Antibody Fv mutants against a bacterial CpXC domain-containing protein

The starting design is an antibody Fv that sits on its target, a bacterial CpXC domain-containing protein, mainly through its VH loops.

Target sequence: MPKILCECDEVIRLHDIPSPNVLMMISDEEYDEFSGLIDAEELYMRMKMIVKCPSCKRLYFFSKGIESPAEIYTFERLRE

Starting design: VH: QITLKESGPTLVKPTQTLTLTCTFSGFSLDHWGLYLSWIRQPPGKALEWLASIYVNDDKAYNPSLKSRLTVTKDTSKNQVVLTMTNMDPVDTATYYCARGFKSRISYWGQGTLVTVSS VL: DIQMTQSPSSLSTSVGDRVTITCRASQDTKNGVAWYQQKPGKAPKLLIYDNSKLASGVASRFSGSGSGTDFTFTISSLQPEDVATYFCQQHDGDPITFGQGTKLEIK

In silico complex, binder last:
Amino acid sequence: MPKILCECDEVIRLHDIPSPNVLMMISDEEYDEFSGLIDAEELYMRMKMIVKCPSCKRLYFFSKGIESPAEIYTFERLRE
Amino acid sequence: QITLKESGPTLVKPTQTLTLTCTFSGFSLDHWGLYLSWIRQPPGKALEWLASIYVNDDKAYNPSLKSRLTVTKDTSKNQVVLTMTNMDPVDTATYYCARGFKSRISYWGQGTLVTVSS
Amino acid sequence: DIQMTQSPSSLSTSVGDRVTITCRASQDTKNGVAWYQQKPGKAPKLLIYDNSKLASGVASRFSGSGSGTDFTFTISSLQPEDVATYFCQQHDGDPITFGQGTKLEIK
Repeated sequence: MPKILCECDEVIRLHDIPSPNVLMMISDEEYDEFSGLIDAEELYMRMKMIVKCPSCKRLYFFSKGIESPAEIYTFERLRE
Repeated sequence: QITLKESGPTLVKPTQTLTLTCTFSGFSLDHWGLYLSWIRQPPGKALEWLASIYVNDDKAYNPSLKSRLTVTKDTSKNQVVLTMTNMDPVDTATYYCARGFKSRISYWGQGTLVTVSS
Repeated sequence: DIQMTQSPSSLSTSVGDRVTITCRASQDTKNGVAWYQQKPGKAPKLLIYDNSKLASGVASRFSGSGSGTDFTFTISSLQPEDVATYFCQQHDGDPITFGQGTKLEIK
């Protein structure tokens, strides 16, 4: 069962389907390669995974895939 | 094109260990939502899930068979291997390798019949 | 563990008829139910997933509905090629469980 240990010590479980802790992202350039009707699974497989810690709001961006190190972002503030 | 193919012995004696290999192509186990499952079906009976293996080598086993099952993967060969110990005639079934994504299993191998008899 | 109970175990009906098969889960399923068609000697083929979503390349006469513990699979107008066994399946976390199947025949 996939999981991530956050630096705040929260164990982030990824098993729920859909997962409340997973965001899927596609670049505008990559999205522009599609047209018309598309297969939802094909779209999903092109997207990159971002995991949000429910406790501390850190984002773990797997820009080079799930088995590569993630970029870690901390919540700073809402910008007005 | 996504394909999966089961290989291994078709006849096994009681008490022996069964080893089945799933060779797959057209995808990699490189996304959290993807898994490969072993599922068996005794002749004329319902499907029974045996084991799943996920990215990051996470594994799950049918609780009633857990002590007899081991699943491993070799991503360099696009293979997943099932080992089932102490085979019995009741384990006679068609064994399927299948690719799942989230809650659904869209791609199935053709299956291999394994007969357990003296 | 979530057990899936299908009804009926077999069904015989005429070409053009509406076919309804039900599955009941022993507890609420959050991740939805899938439905499969299996012909003799073949692997199952996915028809419906997430209760009601039609799989790619599947004819529109197949549909699904339901939520919670009660799920329904429907063939709006039975065709000769639809003779098969149909299974429901859930994956609300491991273990994955299947219904016992419904054999569908033509009178």

Binder residues carry the prefix VH or VL, and all others belong to the target. Numbering is sequential along each chain and follows no antibody scheme. None of these binders has been made or assayed, so all structures and binding effects are predictions.

VH His31, Trp32, Leu34 and Phe101 gather around the target helix bearing Tyr44 and Met45, while VH Arg99 and Arg104 form salt bridges with Glu41. VH Val55 lies against Ile66 and Glu67, and VH Asp58 hydrogen-bonds to the Met1 backbone. VH Lys102 and VL Asn31 meet a target loop at Ile17.

1. What the VH W32Y plus VH F101R mutant does to predicted binding, relative to the starting design, is reduce it sharply. In the parent (the best design so far), VH Trp32 contacts Val22, Tyr44 and Met49, and VH Phe101 covers Glu41, Tyr44 and Met45. The mutant cannot be placed reliably. Shrinking one aromatic side chain and trading the other for a charge probably costs nonpolar contact, but the effects cannot be separated.

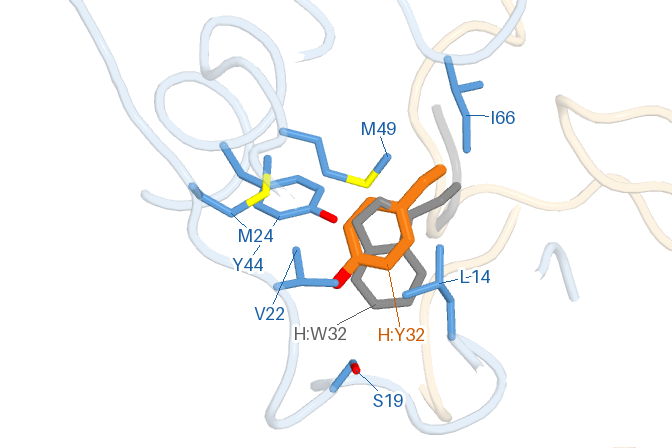
VH W32Y, with the old side chain gray, the new one orange and target residues, including Val22, Tyr44 and Met49, blue. The close-ups each come from a single predicted structure, whose polar contacts are dashed; some don't hold up in repeat predictions, and the text doesn't count them.

2. At first pass, VH D30S seems binding-neutral in the prediction. The aspartate only grazes Ile66, and the serine has no lasting target contact. VH His31 gains a hydrogen bond to the Met45 backbone, while VH Trp32 loses its Val22 contact and its bond to Tyr44. These changes may offset each other, and the parent stays.

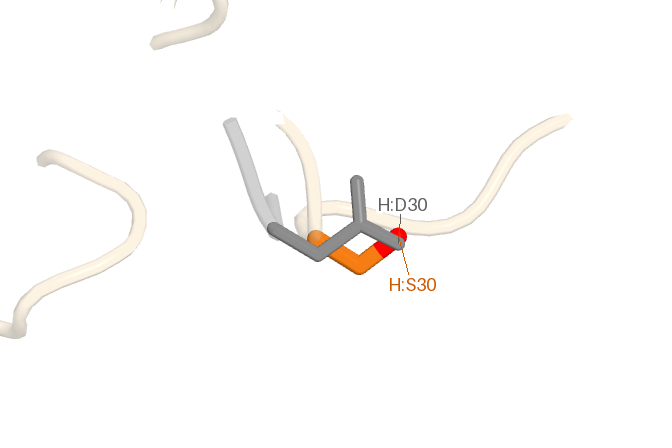
VH D30S, with no target residue close enough to draw.

3. The VL G32P mutant shows better predicted binding. The glycine has no stable contact, whereas the proline ring rests against Ile17, and neighboring VL Asn31 gains a hydrogen bond to the His15 backbone. Added nonpolar surface and a stiffer loop plausibly outweigh the costs: VL Lys30 comes near the similarly charged Arg13, and VH Trp32 loses its bond to Tyr44. This mutant becomes the parent.

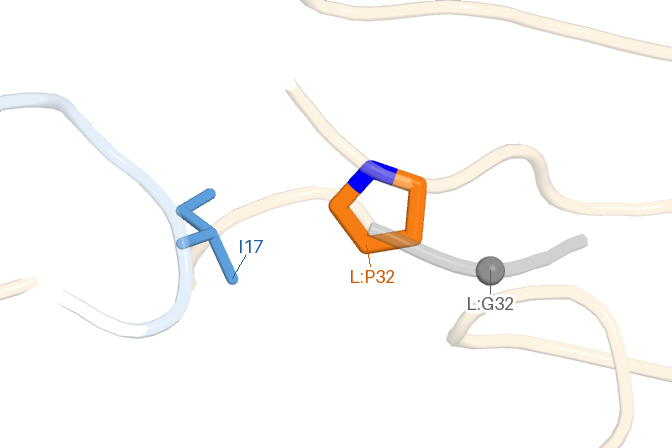
VL G32P beside target Ile17.

4. VH L34W with VH F101K weakens predicted binding. The tryptophan adds Tyr44 to the leucine's Met45 contact, but the lysine keeps only Tyr44 of the phenylalanine's partners. The Fv shifts, and VH Arg104 loses its salt bridge with Glu41. Either the extra bulk or the lost phenyl ring could disturb the fit against the helix. Neither mutation is kept.

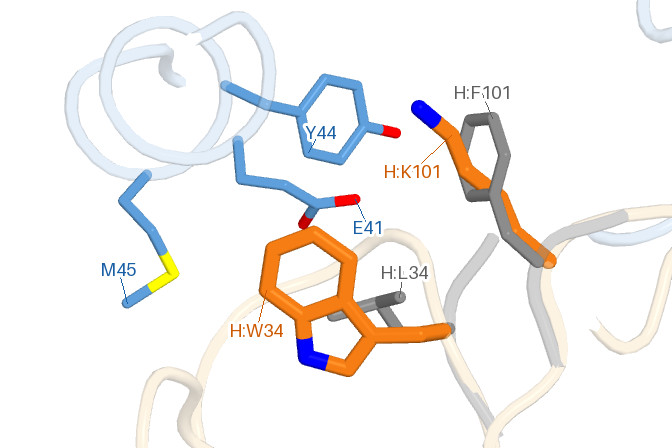
VH F101K and VH L34W near target Glu41, Tyr44 and Met45, with the old binder laid onto the new pose.

5. When VH H31D and VL K30R are introduced into the parent, predicted binding declines. VH His31 hydrogen-bonds to the backbone of Tyr44, Met45 and Met47, whereas the aspartate stays against Tyr44 and Met45 without those bonds. A carboxylate cannot donate to backbone carbonyls, which may explain the loss, although this mutation is not tried alone. VL Arg30 still leaves a positive charge near Arg13. The parent stays.

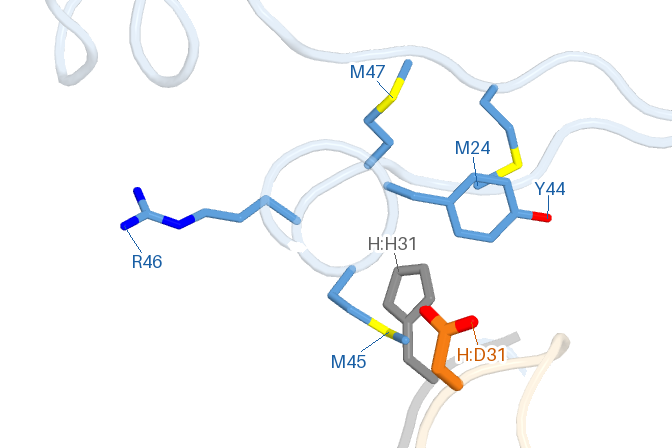
VH H31D with target residues including Tyr44, Met45 and Met47.

6. What VH R104I and VL N31R together do to modelled binding is reduce it. The isoleucine gives up the salt bridge with Glu41 and finds no replacement. VL Arg31 keeps the asparagine's bond to the Ile17 backbone and reaches Pro18, but loses the His15 backbone bond and the Asp16 contact. VL Pro32 also comes off Ile17. Either mutation could be responsible, and both are dropped.

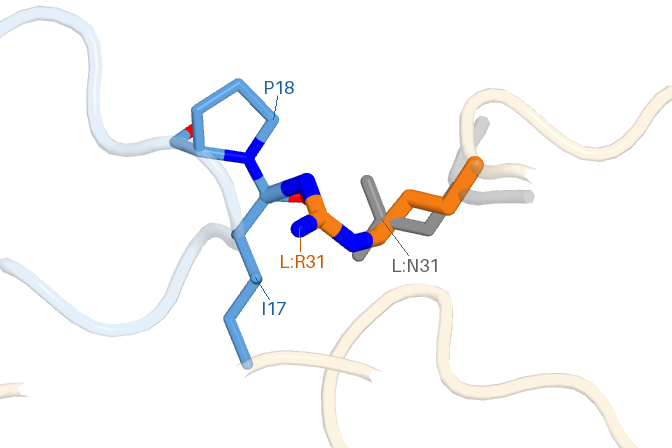
VL N31R near target Ile17 and Pro18, with the old binder laid onto the new pose.

7. A first look at VH K102F suggests a large loss of predicted binding. The lysine lies against Ile17 and Tyr44, while the mutant has no dependable placement from which to read contacts. The site may need a flexible chain with a charged tip, which a rigid nonpolar ring cannot supply. The lysine stays.

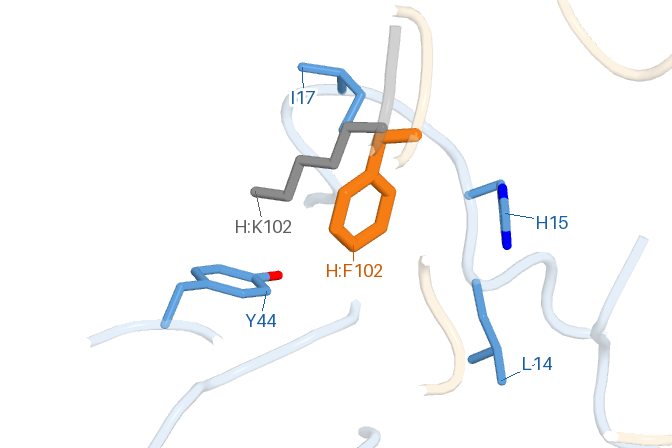
VH K102F with target Leu14, His15, Ile17 and Tyr44.

8. The VH F101Y mutant shows far poorer predicted binding. Tyrosine touches Glu41, Tyr44 and Met45 just as phenylalanine does, and the only loss is the bond from VH His31 to the Met47 backbone. The contacts do not explain so large a drop, though burying an unpaired hydroxyl is one possibility. The parent stays.

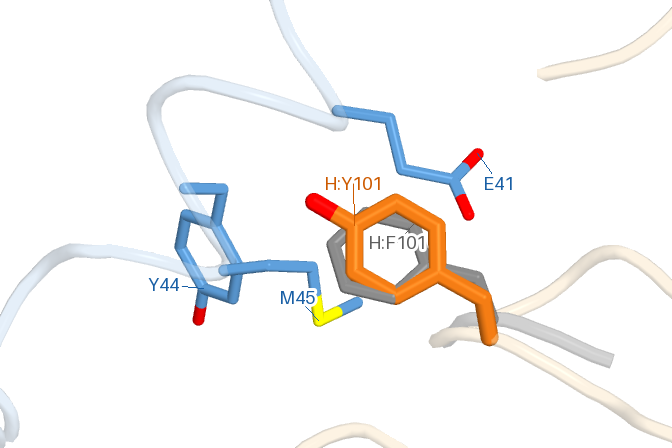
VH F101Y with target Glu41, Tyr44 and Met45.

9. VH W32F with VH K102L weakens computed binding. The phenylalanine keeps the tryptophan's contacts with Met1, Tyr44 and Met49, but exchanges Leu14 and Val22 for Met24 and Ile66. The leucine retains Tyr44 and lets go of Ile17, which VH Ser103 picks up. The smaller ring, the lost charge or both may be the cause. Neither mutation is kept.

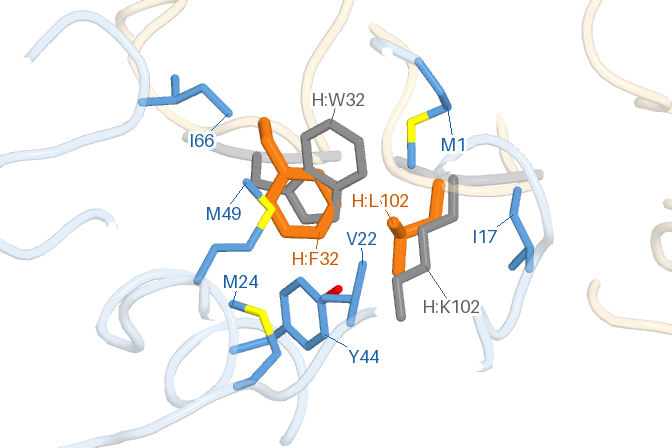
VH W32F and VH K102L with target residues including Ile17, Val22, Tyr44 and Met49.

10. When VH S103V and VL P32F enter the parent, predicted binding declines steeply. The valine settles against Ile17, which the serine only brushes. The phenylalanine meets Pro18 in place of the proline's Ile17, and VL Asn31 loses its bond to the His15 backbone. This undoes the contacts gained with proline, though the valine may share the blame. Both are dropped.

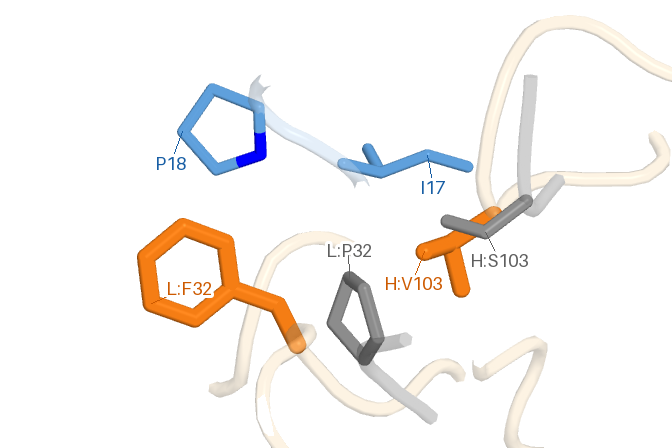
VL P32F and VH S103V with target Ile17 and Pro18.

11. The predicted effect of VH L34F with VL D50I, relative to the parent, is to reduce binding. VH Phe34 keeps Met45 and adds Glu41, but VH Phe101 loses both, and VH His31 loses its bond to the Tyr44 backbone. The larger side chain may crowd its neighbors. The VL mutation removes a charge and a faint Ile17 contact, and its share is unknown. The parent stays.

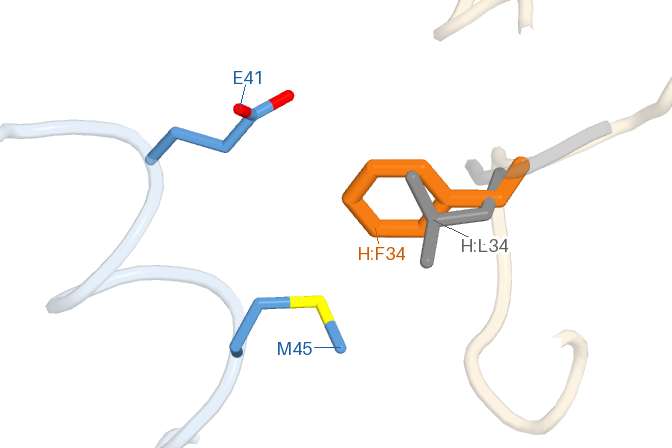
VH L34F with target Glu41 and Met45.

12. At first pass, VH N56E with VL D92Y seems to help predicted binding. The glutamate keeps the asparagine's contact and backbone hydrogen bond with Met1. VL Asp92 has no regular partner, whereas the tyrosine lies against His15 and Asp16 and hydrogen-bonds to both. VL Lys30 also no longer sits near Arg13. The new contacts point toward the tyrosine, but no mutant isolates it. Both mutations pass into the parent.

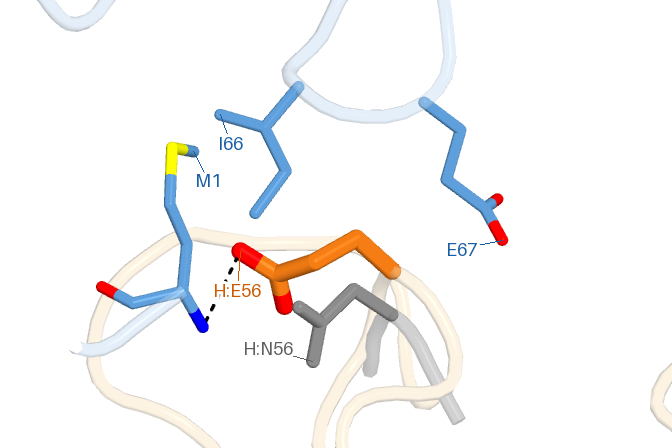
VH N56E with target Met1, Ile66 and Glu67.

13. The VL N31V mutant shows poorer modelled binding. Valine still touches Ile17 but lacks the asparagine's Asp16 contact and its bonds to the His15 and Ile17 backbone. VL Tyr92 also loses part of its hold on His15 and Asp16. This exposed stretch of backbone appears to need a polar partner, and the asparagine stays.

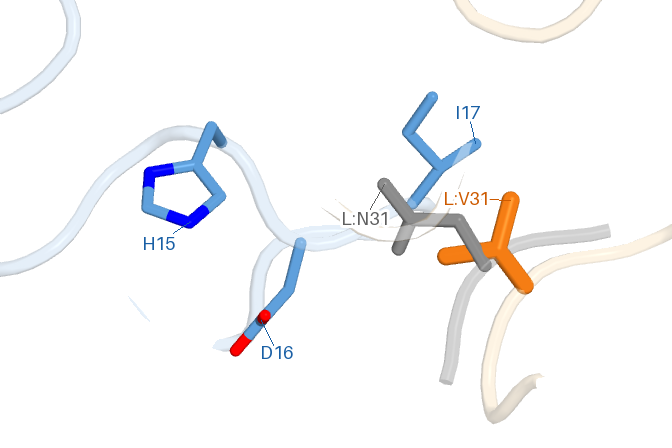
VL N31V with target His15, Asp16 and Ile17.

14. VH D30S, tried again on the current parent, has essentially no effect on predicted binding. Neither aspartate nor serine engages the target consistently, and no other contact changes, as fits a position at the edge of the interface. The mutation is not kept.

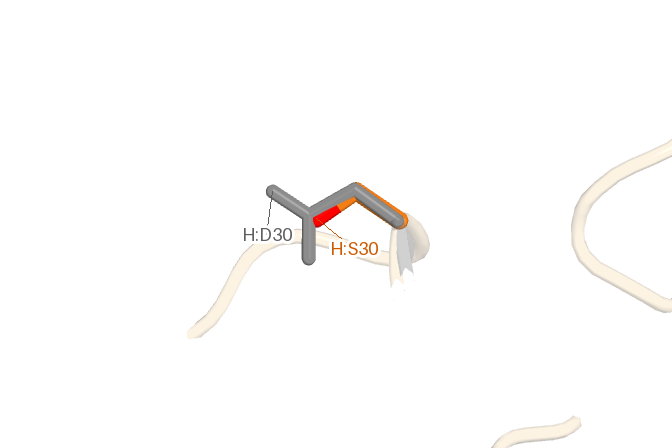
VH D30S, with no target residue within drawing range.

15. When VH W32I and VH D58F are introduced, computed binding declines. The isoleucine keeps Leu14, Met49 and Ile66 and adds Pro2, but loses Met1, Val22 and Tyr44, and VH His31 loses its backbone bonds to Tyr44 and Met47. VH Phe58 retains Pro2 without the aspartate's bond to Met1. Isoleucine may be too small to fill the tryptophan's site, although either mutation could contribute. The parent stays.

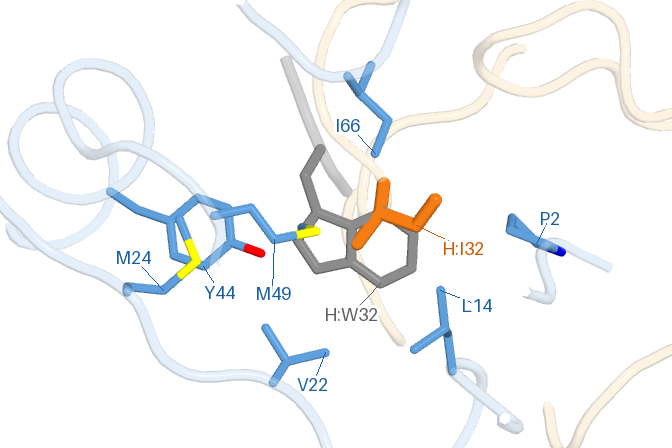
VH W32I with target residues including Leu14, Val22, Tyr44 and Met49.

16. What the VH D58R plus VH K102R mutant does to predicted binding is improve it. VH Arg58 gives up the aspartate's bond to the Met1 backbone and lies along Met1 and Pro2, while VL Asp94 now bonds to that backbone and VH Trp32 reaches Pro2. VH Arg102 keeps Ile17 and hydrogen-bonds to Tyr44, which the lysine only leans on. Arginine's reach and hydrogen-bonding tip may help at either site. Both mutations are carried forward.

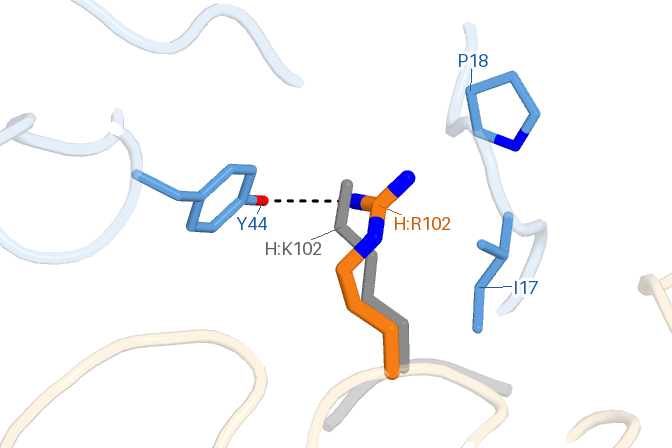
VH K102R with target Ile17, Pro18 and Tyr44.

17. On a first look, VL P32I seems to hurt predicted binding. Isoleucine only skims Ile17, where proline sits closely. Farther off, VH Arg104 loses its salt bridge with Glu41, VH Trp32 loses Pro2 and VH Val55 loses Glu67. Nonpolar character alone appears insufficient, suggesting that proline's shape or backbone restraint matters. The proline stays.

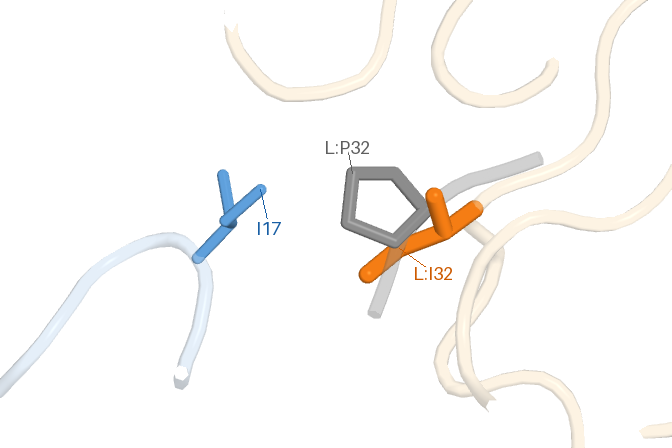
VL P32I beside target Ile17.

18. The VL D94V mutant shows poorer predicted binding. The aspartate hydrogen-bonds to the Met1 backbone, whereas valine makes no lasting contact, and VH His31 also loses its bond to the Met45 backbone. The target's N-terminus seems to favor a hydrogen-bond acceptor here. The mutation is dropped.

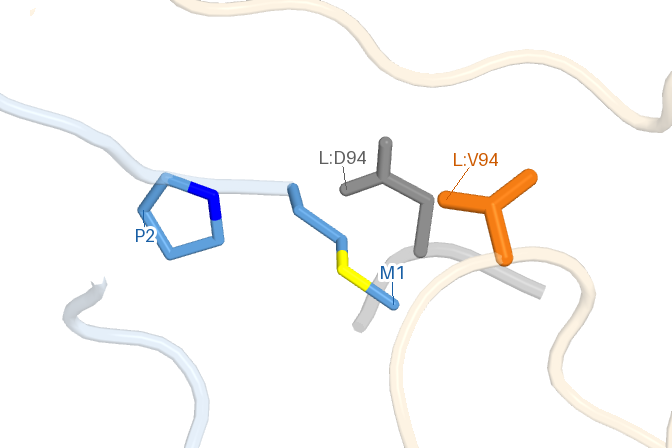
VL D94V with target Met1 and Pro2.

The best design overall is mutant 16, which carries VH N56E, D58R and K102R with VL G32P and D92Y. It is predicted to bind far better than the starting design, with moderate confidence in the modelled interface.

Final design: VH: QITLKESGPTLVKPTQTLTLTCTFSGFSLDHWGLYLSWIRQPPGKALEWLASIYVEDRKAYNPSLKSRLTVTKDTSKNQVVLTMTNMDPVDTATYYCARGFRSRISYWGQGTLVTVSS VL: DIQMTQSPSSLSTSVGDRVTITCRASQDTKNPVAWYQQKPGKAPKLLIYDNSKLASGVASRFSGSGSGTDFTFTISSLQPEDVATYFCQQHYGDPITFGQGTKLEIK

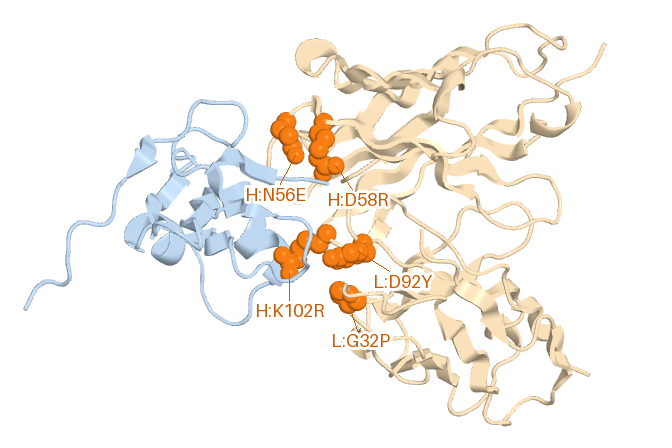
The whole final complex, with the target pale blue, the binder pale orange and side chains that differ from the start as orange spheres.

Around the target's Tyr44 and Met45, the predictions favor a close, largely nonpolar fit: tryptophan at VH 32, leucine at VH 34 and phenylalanine at VH 101, where even an added hydroxyl is very costly. VH His31 supplies hydrogen bonds to the backbone, and VH Arg99 and Arg104 pair with Glu41. Mutants with a smaller residue at VH 32, a larger one at VH 34, an acid at VH 31 or no charge at VH 104 all fare worse, though each also carries a second mutation.

Along the target loop from His15 to Ile17, the predictions favor asparagine at VL 31 to bond with the backbone, proline at VL 32 against Ile17, and a long, positively charged side chain at VH 102. Tyrosine at VL 92 extends this patch and is favored jointly with VH Glu56, which finally rests against Ile66. At the target's N-terminus, the preferred arrangement has an acceptor at VL 94 and arginine at VH 58, the latter supported only together with VH Arg102. VH 30 is indifferent between aspartate and serine. Beyond preserving the fit at the helix, the predictions favor avoiding a nonpolar ring at VH 102, bulky replacements for VL Pro32, and nonpolar side chains at VL 31 and VL 94, where the target offers its backbone for hydrogen bonding.